User: A methionine ringed by acidic residues marks this site on nucleoid-associated protein J4F46_00670, and an antibody Fv is modelled against it.

Target, possibly one domain of the protein: MNRQKRRQAKRQQGKQQSQSQAQAHQPLAMLQKVQEELESLTVEGSAGGGVVKVVITGKQTVESVEIAPEAIEDLEMLQDLITAAVNDGLTKSQELASEKIGALTGGMNIPGLT

Starting Fv: VH: DVQLQESGPGLVKPSQSLSLTCSVTGYSVSDLAYWNWIRQFPGNKLEWMGYIRFAGRTKYNPSLKNRVSITRDTSKNQFFLKLNSVTAEDTARYYCTRTFLPKRYWGQGTLVTVSA VL: DIVMTQSQKFMSTSVGDRVSITCKASQNLKIIVAWYQQKPGQSPKLLIYSTSKRHTGVPDRFTGSGSGTDFTLTINNMKSEDLADYFCQQSSSGPFTFGAGTKLELK

Predicted structure:
Amino acid sequence: MNRQKRRQAKRQQGKQQSQSQAQAHQPLAMLQKVQEELESLTVEGSAGGGVVKVVITGKQTVESVEIAPEAIEDLEMLQDLITAAVNDGLTKSQELASEKIGALTGGMNIPGLT
Amino acid sequence: DVQLQESGPGLVKPSQSLSLTCSVTGYSVSDLAYWNWIRQFPGNKLEWMGYIRFAGRTKYNPSLKNRVSITRDTSKNQFFLKLNSVTAEDTARYYCTRTFLPKRYWGQGTLVTVSA
Amino acid sequence: DIVMTQSQKFMSTSVGDRVSITCKASQNLKIIVAWYQQKPGQSPKLLIYSTSKRHTGVPDRFTGSGSGTDFTLTINNMKSEDLADYFCQQSSSGPFTFGAGTKLELK
Repeated sequence: MNRQKRRQAKRQQGKQQSQSQAQAHQPLAMLQKVQEELESLTVEGSAGGGVVKVVITGKQTVESVEIAPEAIEDLEMLQDLITAAVNDGLTKSQELASEKIGALTGGMNIPGLT
Repeated sequence: DVQLQESGPGLVKPSQSLSLTCSVTGYSVSDLAYWNWIRQFPGNKLEWMGYIRFAGRTKYNPSLKNRVSITRDTSKNQFFLKLNSVTAEDTARYYCTRTFLPKRYWGQGTLVTVSA
Repeated sequence: DIVMTQSQKFMSTSVGDRVSITCKASQNLKIIVAWYQQKPGQSPKLLIYSTSKRHTGVPDRFTGSGSGTDFTLTINNMKSEDLADYFCQQSSSGPFTFGAGTKLELK
């Protein structure tokens, strides 16, 4: 009787340790999935009423740029439009990442995570 | 629709400064555009004086660069012309304009006379 | 500075005529020209931008052409409402200089 009780206690202790290790991995695995999701999520930055549009990932990588043909004729204006569109997209990308990570952390601010 | 309206003194004495205001509706003066001052002399000759554009950058007609400055006030949605050391040869109708790619919007113009 | 020269100050014409107004740039660079119409007491109105593109609402009887240093505004089937001053402007980069203008008059 005492030996069977010790065997059952040892098996339950082993299961609790396994479940504790799995529970410790769940927050890290979810964060890794959010980081991977951000690589595929996109936002659109724009300027000049859509004369320049940029597609930027949640990891702040520029994916594509679209320029209306009429903007090509004025280099100074085009430079201003590109600058504004990229900055608009970068701001939206930062907001997307903060929202996704904030939802995971329950709204806690974790410096350096974003 | 975009509207531009020039305002300021119609008479300026020689050697003084000419100061004009352009009040803008329909767009912000901080929007991506050229915000120009253009004047038309007696006899209909047109002269581009300069612009202010995105991030406050300016460019001036080299014939005027030592006398002209263009500024803006984004809170009032206005931009301004200052022309120093005026003479009778600066008597003209002064226009403020917006240029954005193919679009050109002109104010009505305001007549400025330089006379003692 | 790029000087824009409109060699004819006045042009006499009749209703129904084909009228050609010329503008010459002082430098042989990649110049883009705008054309403006101005009637008495009015601000200049854009007709043509980027040398050959009509502004919104401009009738198709107005055409712009040219390259290098030589640019032309053509009015096909001239109408009485087309009697005005016409200005070319270099619109590639500042300073955005103007031609002196051409006044279109009836014969």

How do they meet?

Advisor: The structures and binding effects here are all computed, not measured. Numbering runs sequentially along each chain. The target's methionine, M77, lies in a mostly helical patch with E73, D74, E76 and D80. Heavy-chain loops cover M77 and its nonpolar neighbours, while the light chain meets E73. Each trial is compared with the template, the best design so far.

User: The first trial combines heavy-chain Y34H and R57H with light-chain I32N. Y34 hydrogen-bonds to target D74 and rests on M77, R57 has no lasting contact, and I32 lies against E73. What happens?

Advisor: Computed binding holds about level, so the template stays. H34 keeps M77 but loses D74, and H57 remains uninvolved. Light-chain N32 hydrogen-bonds to the E73 backbone and I31 settles against E73, perhaps offsetting the loss.

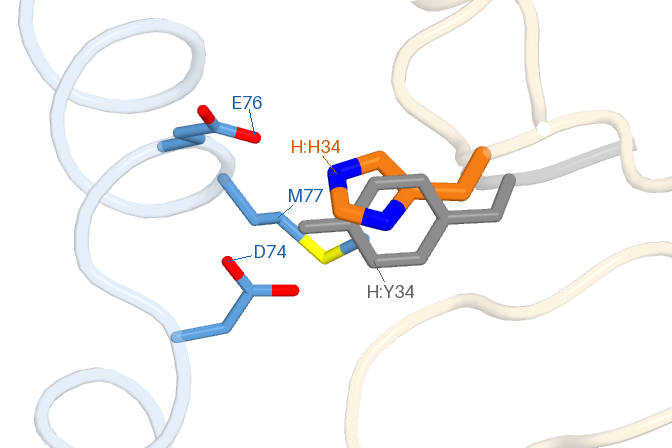
Heavy-chain Y34H near target D74, E76 and M77, with the old side chain gray, the new one orange and target residues blue. Here and below, any dashes link polar atoms that lie close in one sampled model; only those that persist from model to model count as bonds in the text.

User: What about heavy-chain R53Q and F54G with light-chain S50A? R53 forms a salt bridge with target D80, F54 covers D80 and A84, and S50 hydrogen-bonds to E73.

Advisor: Again computed binding hardly moves, and none is kept. Q53 hydrogen-bonds to D80, G54 loses contact, and A50 only grazes E73. Glutamine may stand in adequately for arginine, and the other lost contacts seem dispensable.

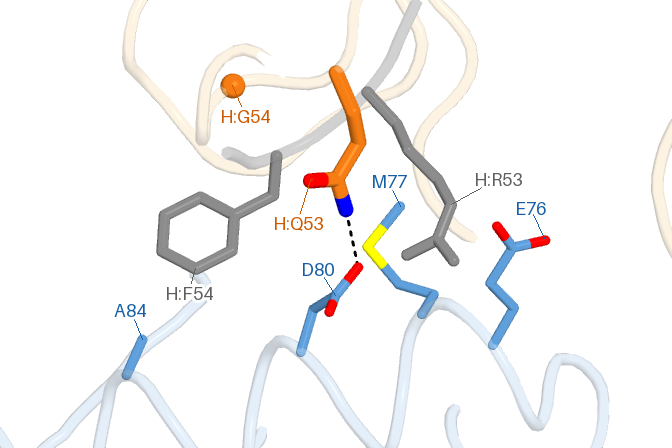
Heavy-chain R53Q and F54G near target E76, M77, D80 and A84.

User: Light-chain G94, in CDR-L3, makes no steady contact. How does G94K fare?

Advisor: Computed binding goes up, and K94 joins the template. It forms a salt bridge with target E76. The likely gain comes from a long, positive side chain reaching an acid that glycine cannot.

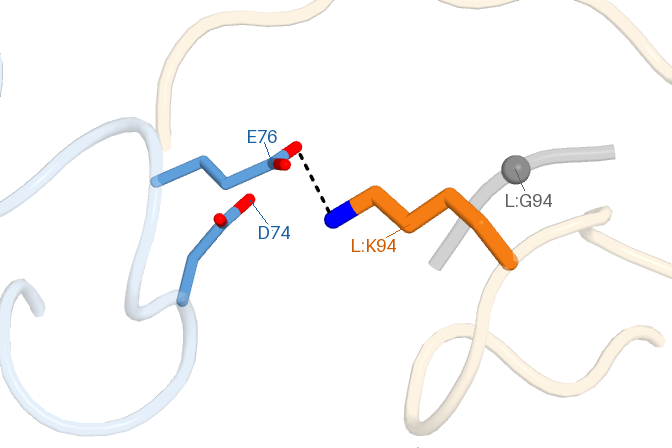
Light-chain G94K near target D74 and E76.

User: Heavy-chain L101, in CDR-H3, nestles among target V51, E70, A71 and M77. And L101F?

Advisor: Computed binding goes down sharply, and leucine stays. No reliable pose emerges, so the new contacts are unknown. Phenylalanine is also hydrophobic, but its rigid ring may be too bulky for this spot.

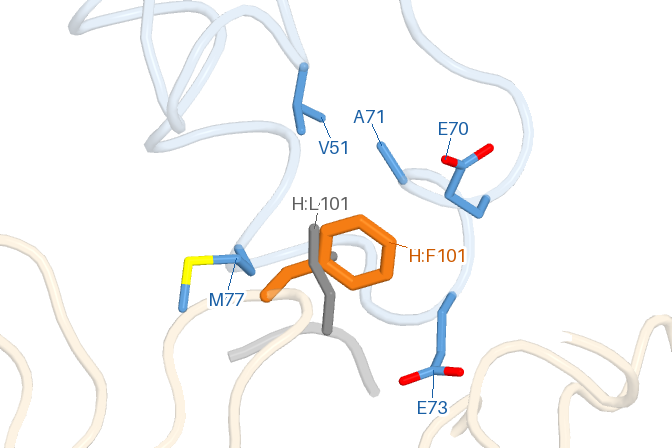
Heavy-chain L101F among target V51, E70, A71, E73 and M77.

User: Take heavy-chain A33V, Y34D and R53Q together. A33 brushes target M77 and R53 pairs with D80. In this template, Y34 touches E76 and hydrogen-bonds to D74 and the M77 backbone.

Advisor: Computed binding goes down a long way, the placement becomes uncertain, and the swaps are dropped. R53Q is tolerated in the second trial, so suspicion falls on Y34D, which would put an acid beside target D74 and E76. Its effect is not isolated, though.

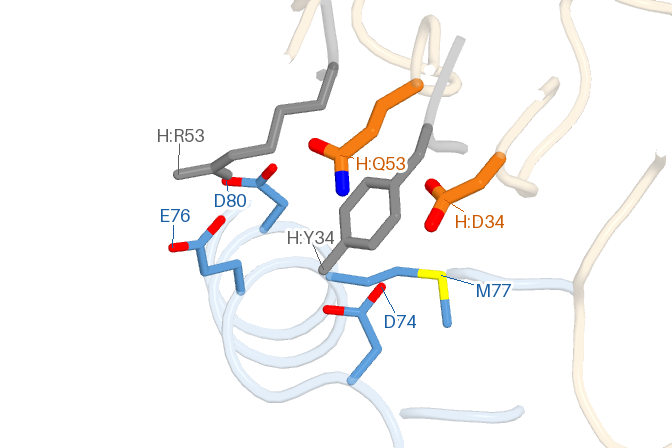
Heavy-chain Y34D and R53Q near target D74, E76, M77 and D80.

User: What of heavy-chain L32D, R53S and F54Y? L32 leans on target D80 and L81, R53 pairs with D80, and F54 covers D80 and A84.

Advisor: The template stands, as computed binding goes down and the pose is unsettled. Adding an acid near target D80 while removing its positive partner could cause repulsion, but no single swap can be blamed.

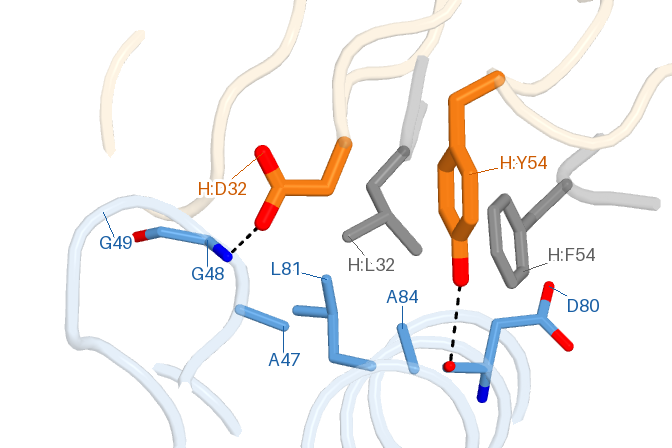
Heavy-chain L32D and F54Y near target G48, D80, L81 and A84.

User: Suppose heavy-chain L32Y and Y34L come together, replacing the leucine on target D80 and L81 and the tyrosine on D74, E76 and M77?

Advisor: Computed binding goes down, so neither is kept. The antibody shifts: Y32 lies on target D80, T83 and A84 and hydrogen-bonds to N87, while L34 retains only M77. Heavy-chain R104 and light-chain S91 gain polar links to E73, but heavy-chain F54 leaves D80 and L101 leaves E70. The new contacts apparently cannot make up for the lost fit and Y34's hydrogen bonds.

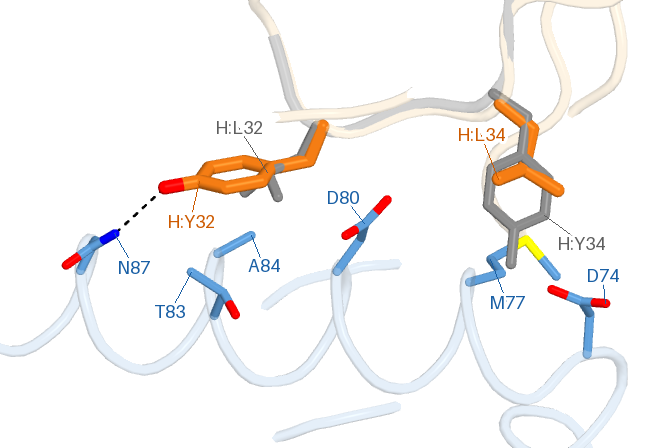
Heavy-chain L32Y and Y34L near target D74, M77, D80 and N87, with the old binder laid onto the new pose.

User: And heavy-chain F54N alone, replacing the ring over target D80 and A84?

Advisor: There is little change in computed binding, and F54 remains. N54 hydrogen-bonds to D80. Heavy-chain R53 and R57 gain salt bridges to E76 and D80 respectively, while Y34 loses its bond to the M77 backbone. Polar contacts seem able to substitute for the ring.

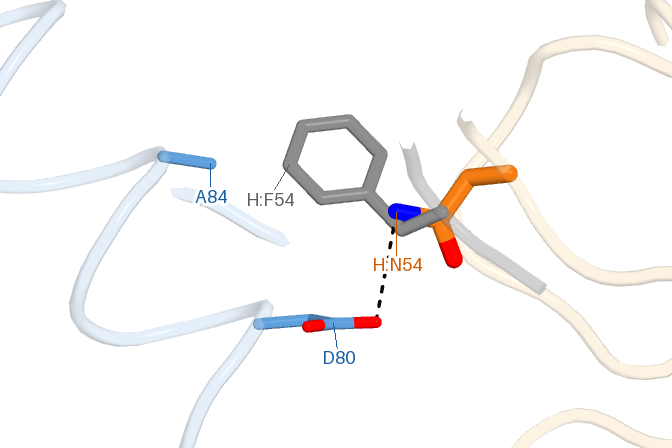
Heavy-chain F54N beside target D80 and A84.

User: Next are heavy-chain L32D, A33P and F100N. L32 meets target D80 and L81, A33 skims M77, and F100 sits against G48, M77 and L81.

Advisor: Computed binding goes down, with no dependable pose, and all are discarded. Polar replacements would strip hydrophobic cover from M77 and L81, and proline could distort CDR-H1. Any of these might contribute.

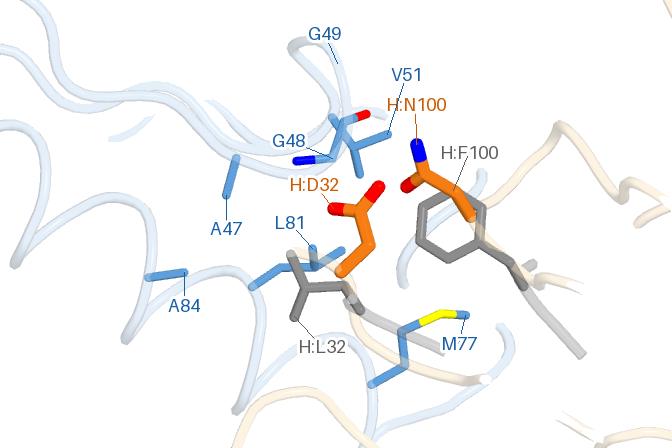
Heavy-chain L32D and F100N near target G48, M77, L81 and A84.

User: Heavy-chain T99 makes only glancing contact with target M77. What does T99L do?

Advisor: With leucine there, computed binding goes down, so threonine stays. L99 touches M77 just as lightly, and the contacts do not explain the drop.

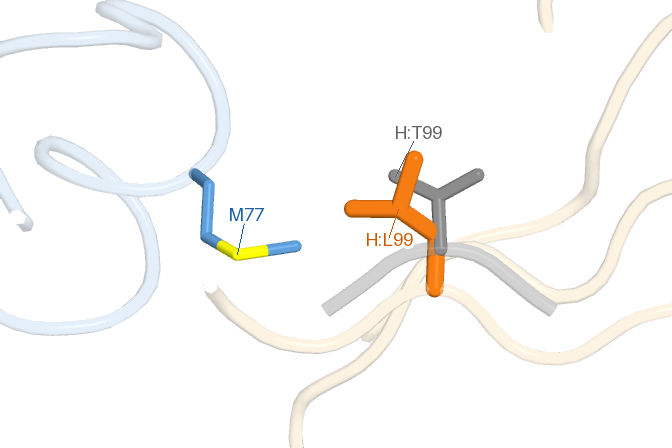
Heavy-chain T99L near target M77.

User: How about heavy-chain L101N with light-chain K94Y? L101 fits among target V51, E70, A71 and M77, and K94 pairs with E76.

Advisor: Computed binding goes down steeply, no trustworthy pose appears, and the template is unchanged. Asparagine probably suits the largely nonpolar spot poorly, and tyrosine cannot form a salt bridge. Their shares of the loss cannot be separated.

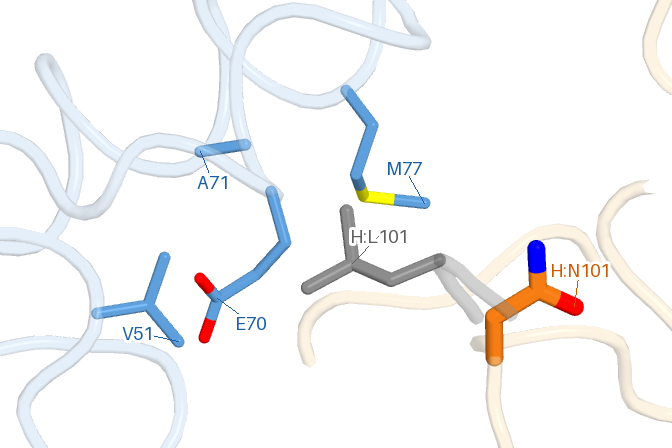
Heavy-chain L101N among target V51, E70, A71 and M77.

User: Light-chain I32 rests against target E73. What follows from I32A?

Advisor: Computed binding is essentially unchanged, and the swap is not kept. A32 scarcely reaches E73, suggesting that this packing contributes little.

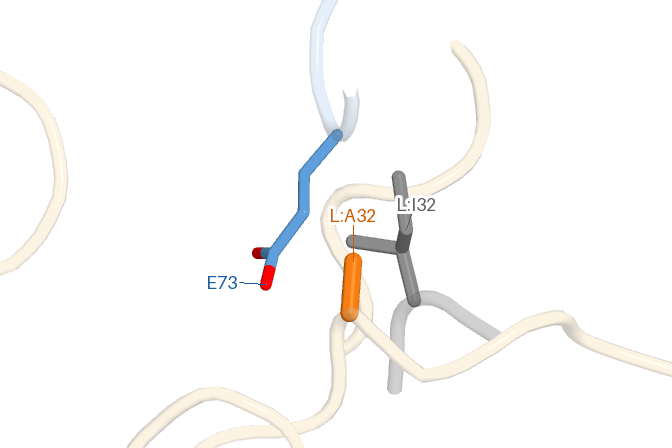
Light-chain I32A beside target E73.

User: Consider heavy-chain R53E with light-chain K53R. The heavy-chain arginine pairs with target D80, while the light-chain lysine now only brushes E73.

Advisor: By a wide margin, computed binding goes down, and both are rejected. The pose is unreliable. K53R preserves charge, so the likelier cause is R53E, which would face target D80 and E76 with another negative charge.

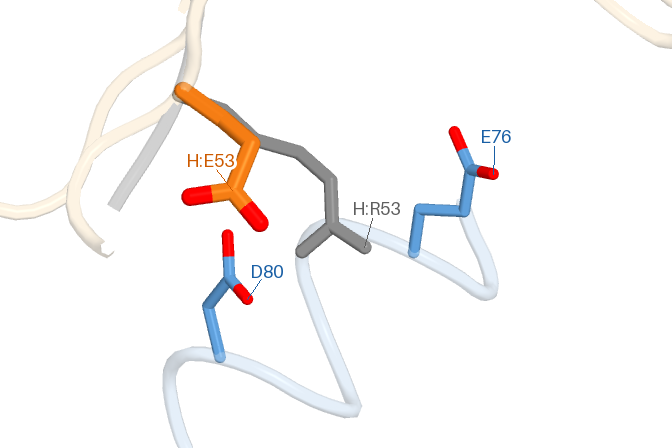
Heavy-chain R53E near target E76 and D80, with the variant laid onto the earlier design's pose.

User: What about heavy-chain L32V and K59R? L32 contacts target D80 and L81, and K59 forms a salt bridge with E76.

Advisor: Computed binding goes up greatly, and both enter the template. V32 and R59 keep the same partners. Heavy-chain R53 adds a salt bridge to E76 and F54 reaches T83, though L101 loses E70. The smaller valine may let the loops sit closer, and arginine may grip the carboxylate better, but neither swap is tested alone.

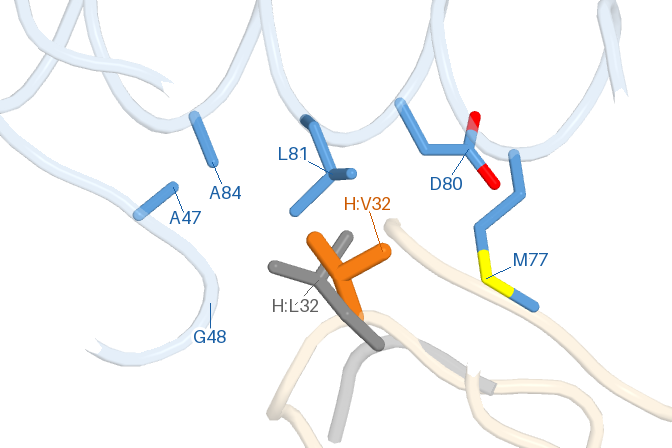
Heavy-chain L32V near target M77, D80, L81 and A84.

User: Light-chain L29 has no regular contact with the target. And L29V?

Advisor: Computed binding stays much the same, as does the template. V29 is also out of contact. Light-chain I32 slips off target E73, again suggesting that this contact matters little.

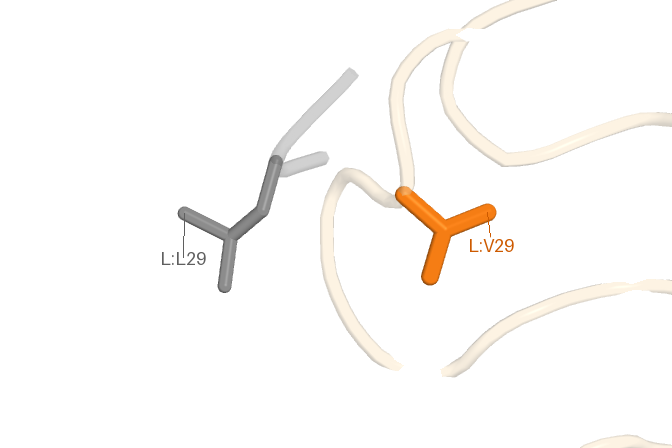
Light-chain L29V, with the old binder laid onto the new pose and no target residue close enough to draw.

User: Heavy-chain A55, G56 and P102 all lack steady target contacts. How do A55L, G56A and P102G fare together?

Advisor: Computed binding goes up, and all three are carried forward. L55 just grazes target T83, while A56 and G102 stay out of contact. That hardly explains the gain; changes in loop shape or flexibility may be involved.

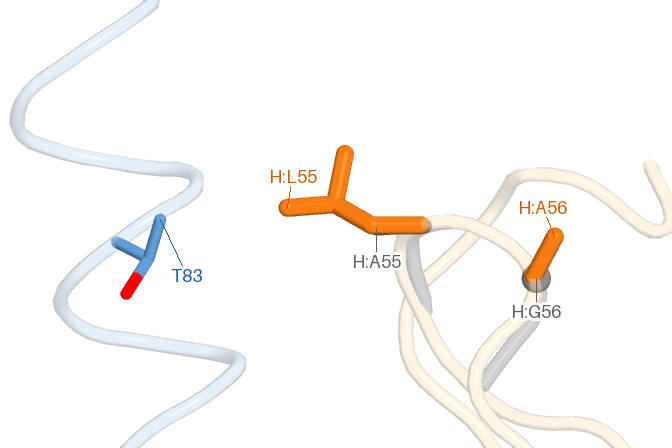
Heavy-chain A55L and G56A near target T83.

User: Which design is best overall?

Advisor: This latest template, with heavy-chain L32V, A55L, G56A, K59R and P102G and light-chain G94K. Its computed binding is far above the starting design's, and its interface is predicted with confidence.

Final Fv: VH: DVQLQESGPGLVKPSQSLSLTCSVTGYSVSDVAYWNWIRQFPGNKLEWMGYIRFLARTRYNPSLKNRVSITRDTSKNQFFLKLNSVTAEDTARYYCTRTFLGKRYWGQGTLVTVSA VL: DIVMTQSQKFMSTSVGDRVSITCKASQNLKIIVAWYQQKPGQSPKLLIYSTSKRHTGVPDRFTGSGSGTDFTLTINNMKSEDLADYFCQQSSSKPFTFGAGTKLELK

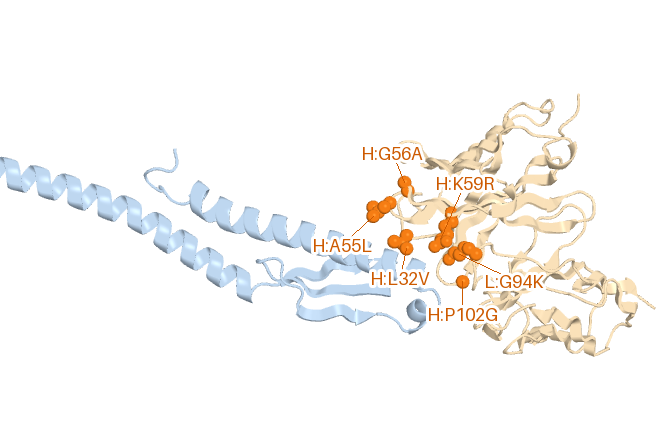
The final complex, with the target pale blue, the binder pale orange and side chains that differ from the start as orange spheres.

User: What does this target want from a binder?

Advisor: The predictions favor hydrophobic cover for target V51, A71, M77 and L81, supplied by heavy-chain F100, L101 and a compact V32. Heavy-chain Y34 links that patch to the acids, resting on M77 and hydrogen-bonding to D74.

They also favor positive charge around target E76, from heavy-chain R53 and R59 and light-chain K94, alongside a hydrogen bond from heavy-chain Y51. R53 serves D80 too. Heavy-chain position 54 and light-chain position 32 are more forgiving.

The predictions argue against phenylalanine at heavy-chain 101 and leucine at 99. On the evidence of combined swaps, they also disfavor acids at heavy-chain 32, 34 and 53, and polar replacements for heavy-chain F100 and L101.